A methionine stands on one helix of the nucleoid-associated protein GbCGDNIH1_0260, offering a flexible, oily side chain among acidic neighbours. This protein is our target, and the binder is a nanobody. Every interface here is generated by a model, and every effect on binding is predicted rather than measured.

Target sequence: MKNLAGLMKQASQMQAKMGEMQAKLETVEAEGSAGAGMVTVTLNGKGDLRRLHIDPKLADPAETEMLEDLIVAAHNDAKKKIETMAAEEMQKVTGGLNLPAGMKLPF

Starting nanobody: EVQLVESGGGLVQPGGSLRLSCAASGRTSSIKIMGWYRQAPGKGRELVAGIIVSISATGYADSVKGRFTISRDNAKNTLYLQMNSLRPEDTAVYYCAFSRSALVGTNADSWDYWGQGTLVTVSS

Structure prediction before any mutation:
Amino acid sequence: MKNLAGLMKQASQMQAKMGEMQAKLETVEAEGSAGAGMVTVTLNGKGDLRRLHIDPKLADPAETEMLEDLIVAAHNDAKKKIETMAAEEMQKVTGGLNLPAGMKLPF
Amino acid sequence: EVQLVESGGGLVQPGGSLRLSCAASGRTSSIKIMGWYRQAPGKGRELVAGIIVSISATGYADSVKGRFTISRDNAKNTLYLQMNSLRPEDTAVYYCAFSRSALVGTNADSWDYWGQGTLVTVSS
């Protein structure tokens, strides 16, 4: 940027694009699974838990720790997919800028 | 330690059947989940079927539901995958995997023990 007016225009455009990215992340979803599909978790792009499905075969009071572990695994599976999606969206917003080394995305 | 050896792969025509075996040796009493993965040429590894040992509950990827059956013979310490109605897209190297923890999702890196793989080719 070679002048103040050009810098302010670029900053305004970046702010608008960040708003679009944040709004899109609320609507995109990813599903993670564990136990070969017996537990599934759906997260949105902001990490909100939208759905949890548990196969009735896992409804055993003696095996609650197993079910807890499967839920954690399914959540982590979904989170990994969401992180990939979010990184792709941030690349669309920052693709015209050089990010400083070590800069981390807020999600 | 646990060692896993797959067998039963081969060449089969579409619509055919194969039964894969995974012979386990060593200390298997702590294993909580067993499963089958496959890796087609140029693709990542895909979890195909799993079984939770303590309750014998089974699960399947959508792509194989109704065609594949996972089972085990505890006396022989062997895991099986019966594959029916095979399609060309089932062509892959098939791996069995065992884990001491239920903290495994679809991510292959989370499994403790792996076999060497057995090739299944479905082609006319």

Residues are numbered sequentially along each chain, not by an antibody scheme. At the outset, the binder's CDR2 lies against the target's Met38, Glu63 and Met66, while CDR3 runs along the helical stretch from Met66 to Asp77. Each step mutates the reference, meaning the best design so far.

## Step 1: Gly59Pro + Ala102Asn

Problem: The binder's Gly59, in CDR2, grazes the target's Gly35, Ala36 and Met38, and its Ala102, in CDR3, rests on Met66 and Leu70. What would you expect from Gly59Pro + Ala102Asn?

Solution: Expect weaker binding, and keep the reference. The model cannot place this variant confidently. Proline may strain the backbone, or a short amide may suit the oily patch poorly; we cannot separate these possibilities.

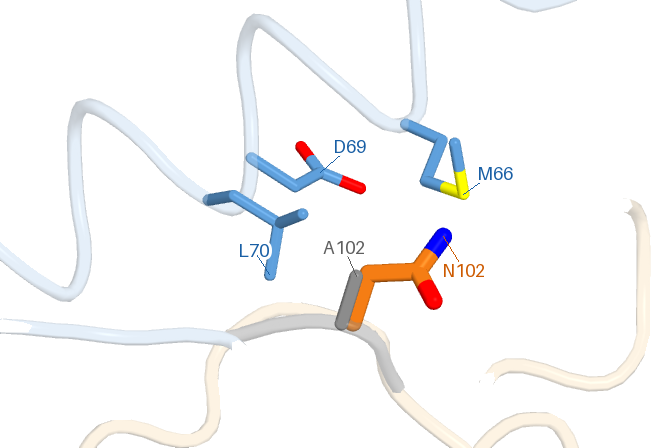
Ala102Asn is shown near Met66, Asp69 and Leu70, with the old side chain gray, the new one orange and the target's residues blue. These views use one predicted model apiece and draw its polar contacts as dashes; only those that persist from model to model count as bonds in the text.

## Step 2: Ala102Gln + Leu103Asn

Problem: In CDR3, Ala102 touches the target's Met66 and Leu70, and Leu103 touches its Asp69 and Val72. Does Ala102Gln + Leu103Asn undermine what the reference does well?

Solution: No, it is predicted to build on it, and both mutations carry forward. The pose shifts. Gln102 lies against Met66, Asn103 meets Ala73, and the backbones of Gln102 and Val104 hydrogen-bond to that of the target's Gly35. The binder's Ile33 gains Gly35 and Ala36, while its Ser54, Tyr60 and Thr106 lose hydrogen bonds to Glu63, Ala36 and Asp77. The new backbone pairing plausibly outweighs those losses, though neither mutation can claim it alone.

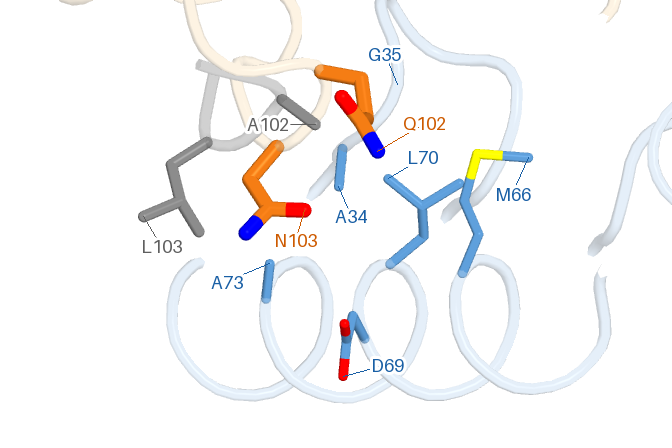
Ala102Gln + Leu103Asn is shown near the target's Gly35, Met66 and Ala73, with the old binder laid onto the new pose.

## Step 3: Ile33Phe + Val104Tyr

Problem: The binder's Ile33, in CDR1, leans on the target's Gly35 and Ala36, and Val104 pairs backbone to backbone with the same residues. Is Ile33Phe + Val104Tyr an improvement or a regression in predicted binding?

Solution: A regression, so the reference stays. Tyr104 reaches Met66 and Leu70, but both new residues keep Gly35 and lose Ala36. The pose shifts: Tyr60 regains its Ala36 bond, yet Gln102 loses its bond to Gly35, Asn103 leaves Ala73, and Thr106 loses its backbone bond to the target's Ser33. The added bulk probably pushes CDR3 out of register.

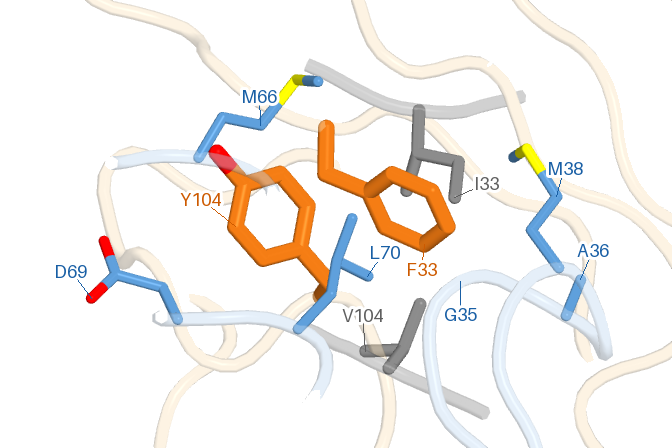
Ile33Phe + Val104Tyr is shown with the target's Gly35, Ala36, Met66 and Leu70.

## Step 4: Gly105Tyr

Problem: Gly105, in CDR3, skims the target from Ser33 to Gly37. Will the target be bound less tightly after Gly105Tyr?

Solution: Yes, far less tightly by prediction, and the mutation is dropped. No reliable pose emerges. Glycine probably lets CDR3 bend and approach this loop closely, which is harder with a large side chain.

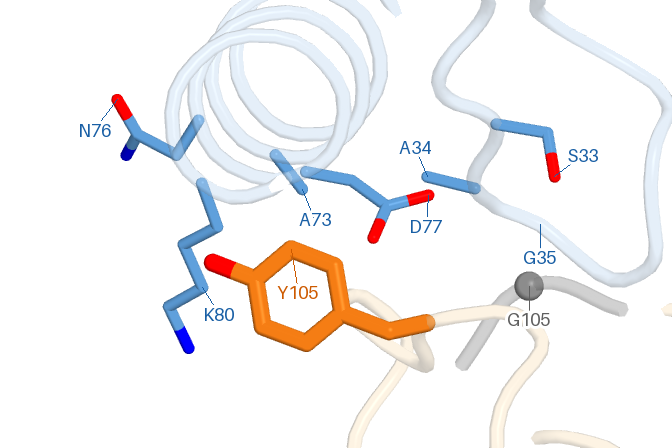
Gly105Tyr is shown among the target's Ser33, Gly35, Ala73 and Asp77.

## Step 5: Asn103Val

Problem: The binder's Asn103 sits against the target's helical Ala73. Predict the effect of Asn103Val on complex formation.

Solution: Complex formation is predicted to be strongly disfavoured, so Asn103 stays. Valine touches Asp69 and Leu70 instead. Its branched, nonpolar side chain may fit badly beside an acid, but the contacts do not explain so large a loss.

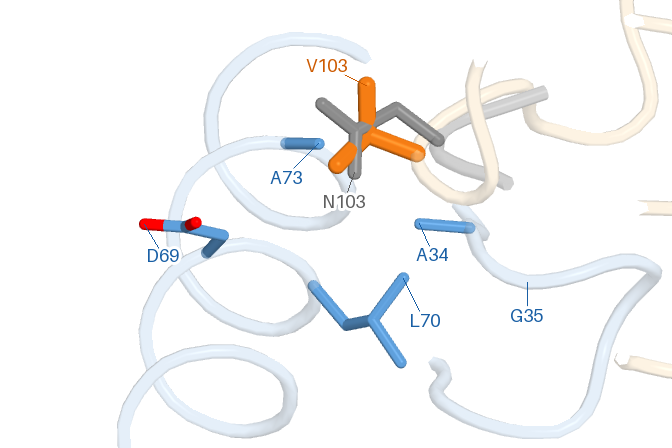
Asn103Val is shown beside the target's Asp69, Leu70 and Ala73.

## Step 6: Ala57Gly + Thr106Val

Problem: The binder's Ala57, in CDR2, brushes the target's Met38, Lys57 and Leu58. Its Thr106, in CDR3, hydrogen-bonds to the target's Ser33 through both backbone and side chain. What would you expect from Ala57Gly + Thr106Val?

Solution: Expect much weaker binding; neither mutation is kept. Val106 retains the backbone bond but has no hydroxyl for the side-chain bond, and Gly57 no longer reaches Leu58. The missing hydroxyl, a looser CDR2, or both could be responsible.

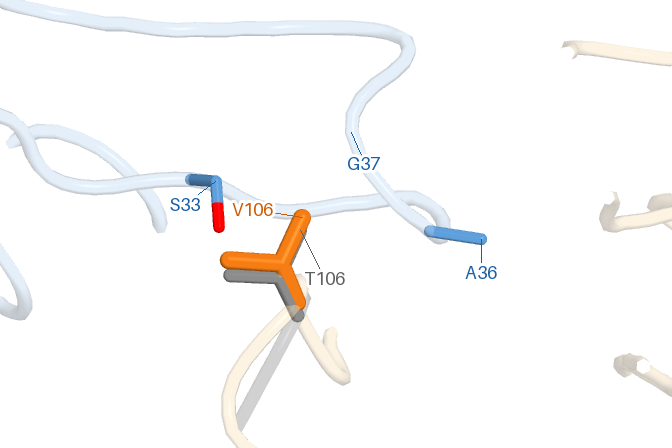
Thr106Val is shown with the target's Ser33, Ala36 and Gly37.

## Step 7: Asn103Lys

Problem: The binder's Asn103 contacts the target's Ala73, a helical turn from Asp69. Does Asn103Lys undermine the reference?

Solution: Yes, the prediction says it does, and we keep asparagine. Lysine lies against Asp69 without forming a salt bridge. The binder's Ala57 gains Met38 and Thr106 bonds to Asp77, but its Ile33 leaves Gly35 and Ala36, and Gln102 loses its Gly35 bond. Like valine, lysine trades Ala73 for Asp69, suggesting that asparagine seats CDR3 better.

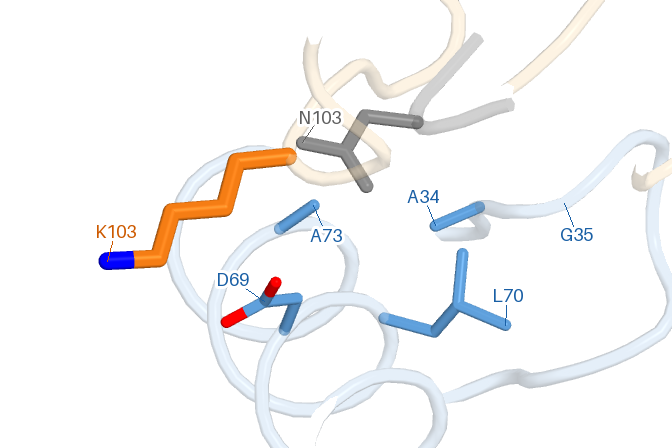
Asn103Lys is shown near the target's Gly35, Asp69 and Ala73.

## Step 8: Ile55Pro + Gly105Val

Problem: Ile55, in CDR2, presses on the target's Glu63 and Met66, while Gly105 lightly touches its Ser33 to Gly37 stretch. Does Ile55Pro + Gly105Val give an improvement or a regression in modelled binding?

Solution: A large regression, leaving the reference unchanged. The model settles on no trustworthy pose. Proline may distort CDR2, and valine may crowd the spot where tyrosine also fares badly; either could suffice.

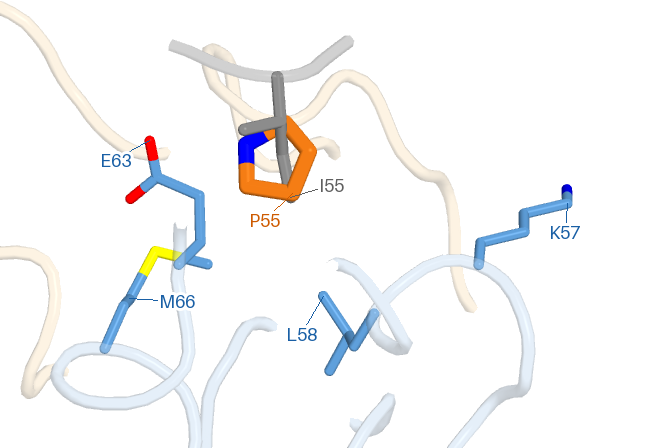
Ile55Pro is shown with the target's Leu58, Glu63 and Met66.

## Step 9: Thr106Phe

Problem: The binder's Thr106 holds the target's Ser33, on a strand, through its backbone and hydroxyl. Will binding be less tight after Thr106Phe?

Solution: Yes, it is predicted to be much less tight, so threonine remains. With no confident pose, we have no new contacts to read. Phenylalanine, like valine, lacks a polar group, which may matter beside serine.

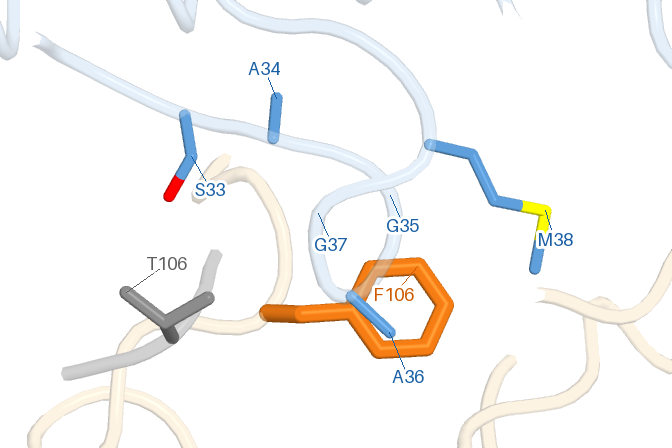
Thr106Phe is shown near the target's Ser33 and Gly37, with the variant laid onto the earlier design's pose.

## Step 10: Ser54Phe + Asn103Ala

Problem: Ser54, in CDR2, just reaches the target's Met66, and Asn103 rests on its Ala73. Predict how Ser54Phe + Asn103Ala affects complex formation.

Solution: The computation strongly disfavours the complex, and both mutations are discarded. The pose is again uncertain. Losing Asn103 is costly in other variants, but a rigid ring near the target's acidic Glu63 could also contribute.

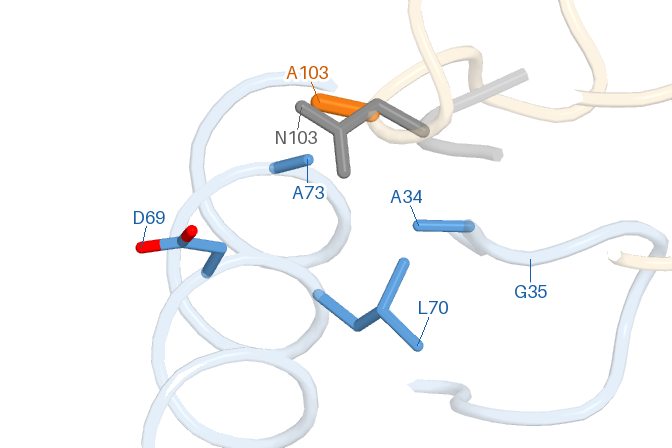
Asn103Ala is shown beside the target's Asp69, Leu70 and Ala73.

## Step 11: Thr58Glu

Problem: The binder's Thr58, in CDR2, hydrogen-bonds through its backbone to the target's Lys57. What would you expect from Thr58Glu?

Solution: Binding is expected to weaken, so the reference holds. Glu58 keeps the backbone bond but forms no salt bridge. The binder's Ile52, Ala57 and Asn103 gain contacts, while Val104 loses its bond to Ala36, Thr106 loses its backbone bond to Ser33, and Trp111 leaves Ala36. The likely cost is this loosening of CDR3.

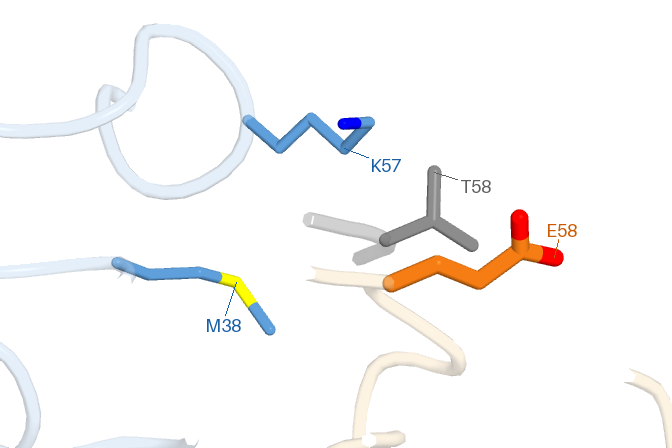
Thr58Glu is shown with the target's Met38 and Lys57.

## Step 12: Thr106Tyr

Problem: The binder's Thr106 offers both backbone and side-chain hydrogen bonds to the target's Ser33. Does Thr106Tyr undermine what the reference achieves?

Solution: No, predicted binding improves, and this becomes the reference. Tyr106 keeps the backbone bond and spreads over the target's Ser33, Gly37 and Thr40, small residues that leave room for a ring. Since phenylalanine fares so poorly, the hydroxyl probably matters, perhaps by keeping the ring's tip compatible with water. It shows no hydrogen bond to the target, so the contacts leave that difference unexplained.

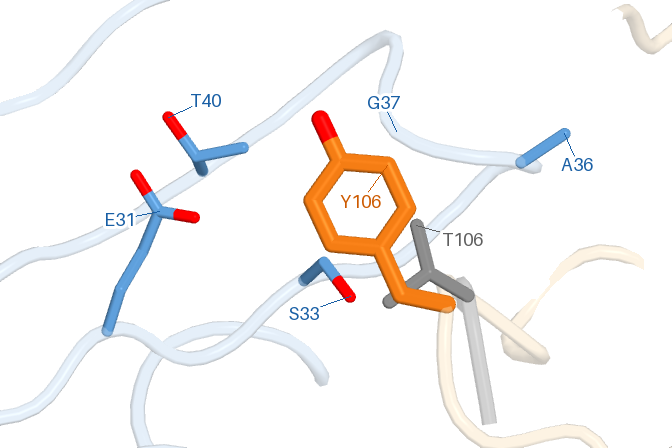
Thr106Tyr is shown with the target's Ser33, Gly37 and Thr40.

## Step 13: Gln102Ala + Tyr106Thr

Problem: The binder's Gln102 bonds to the target's Gly35 backbone and now touches Met66 and Leu70, while Tyr106 covers Ser33, Gly37 and Thr40. Is Gln102Ala + Tyr106Thr an improvement or a regression in computed binding?

Solution: A steep regression, so both reversions are rejected. Their backbone bonds survive, but their side-chain packing disappears. The drop exceeds what tyrosine adds in step 12, suggesting that glutamine's reach to the helix also contributes.

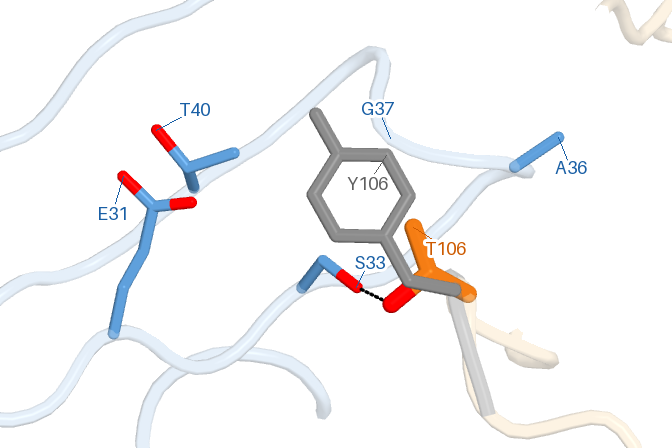
Tyr106Thr is shown near the target's Ser33, Gly37 and Thr40.

## Step 14: Gly105His + Tyr106Lys

Problem: The binder's Gly105 grazes the target's Ser33, Ala34, Ala36 and Gly37, and Tyr106 lies across Ser33, Gly37 and Thr40. Will the target be held less tightly after Gly105His + Tyr106Lys?

Solution: Yes, less tightly in the model, and the reference stands. His105 bonds to the Ser33 backbone and touches Asp77. Lys106 keeps its backbone bond and forms a salt bridge with Glu31, but gives up Thr40. These polar gains apparently fail to repay the loss of the ring, of glycine's flexibility, or of both.

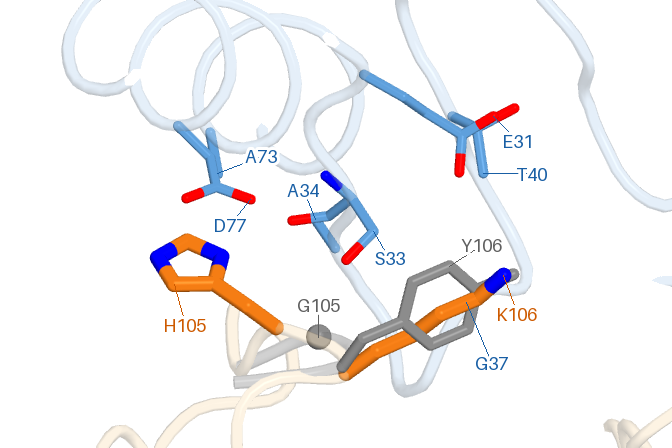
Gly105His + Tyr106Lys is shown with the target's Glu31, Ser33, Thr40 and Asp77.

## Step 15: Val104Ala

Problem: The binder's Val104 pairs with the backbone of the target's Gly35 and Ala36. Predict the effect of Val104Ala on complex formation.

Solution: Complex formation is predicted to be essentially unaffected, and the reference keeps valine. Alanine preserves the same pairing, so this position seems to work mainly through its backbone.

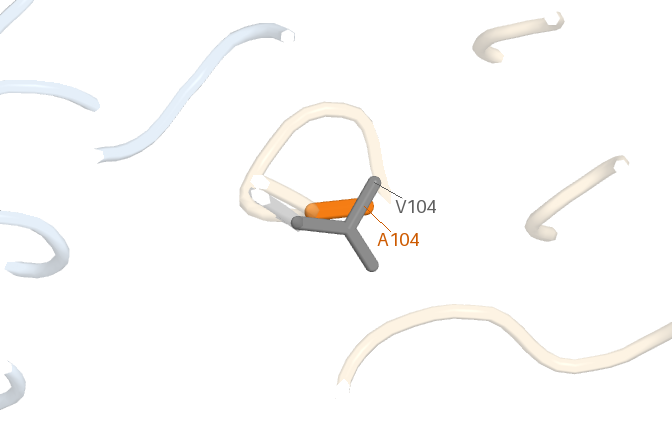
Val104Ala is shown alone, with no target residue close enough to draw.

## Step 16: Ser54Lys + Ser110Gln

Problem: The binder's Ser54 only brushes the target's Met66, and Ser110, in CDR3, has no steady contact. What would you expect from Ser54Lys + Ser110Gln?

Solution: Expect stronger binding; both mutations join the reference. Lys54 lies along Met66 and Glu63 and forms a salt bridge with the latter, while Gln110 grazes Asp77. Lysine's hydrocarbon stem and charged tip suit this oily and acidic patch, making it the likelier contributor, although no variant tests it alone.

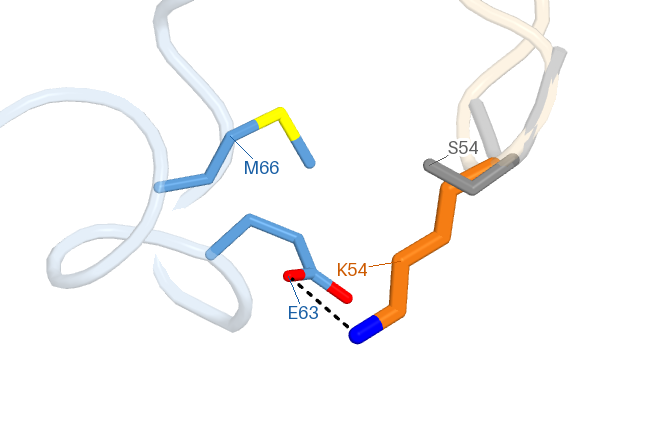
Ser54Lys is shown with the target's Glu63 and Met66.

## What the target wants

The best design carries Ser54Lys + Ala102Gln + Leu103Asn + Thr106Tyr + Ser110Gln. Its modelled interface is confident, and it is predicted to bind far better than the start.

Final nanobody: EVQLVESGGGLVQPGGSLRLSCAASGRTSSIKIMGWYRQAPGKGRELVAGIIVKISATGYADSVKGRFTISRDNAKNTLYLQMNSLRPEDTAVYYCAFSRSQNVGYNADQWDYWGQGTLVTVSS

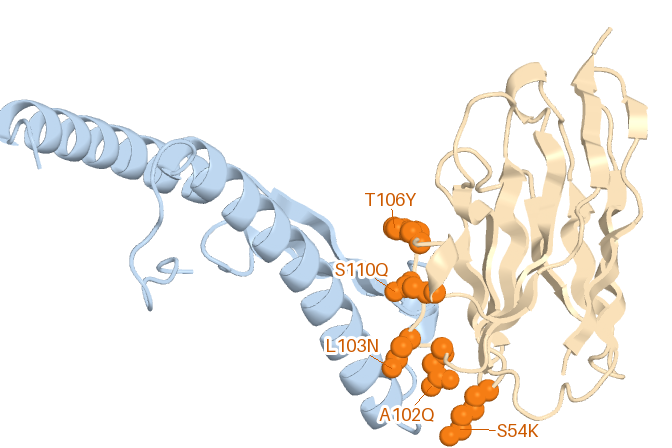
The whole final complex is shown with the target pale blue, the binder pale orange and the side chains that differ from the start as orange spheres.

The predictions favor a CDR3 whose backbone follows the target's Ser33, Gly35 and Ala36, anchored through binder positions 102, 104 and 106. The binder's Ile33, framework Leu47 and Trp111 pack around that loop. The preferred side chains are glutamine at 102 to reach Met66, asparagine at 103 against Ala73, valine or alanine at 104, glycine at 105, and tyrosine at 106 over Gly37 and Thr40. In CDR2, the favored design keeps Ile52 and Ile55 against the target's Met66, with Lys54 beside Glu63.

The predictions disfavor replacing Asn103 or Gly105, wholly nonpolar side chains at 106, and glutamate at 58. Prolines in CDR2 and added aromatic bulk at binder positions 33 and 104 are also suspect, though they appear only in combined mutations. Above all, the models tend to disfavor new contacts that come at the cost of backbone pairing with the target's glycine-rich loop.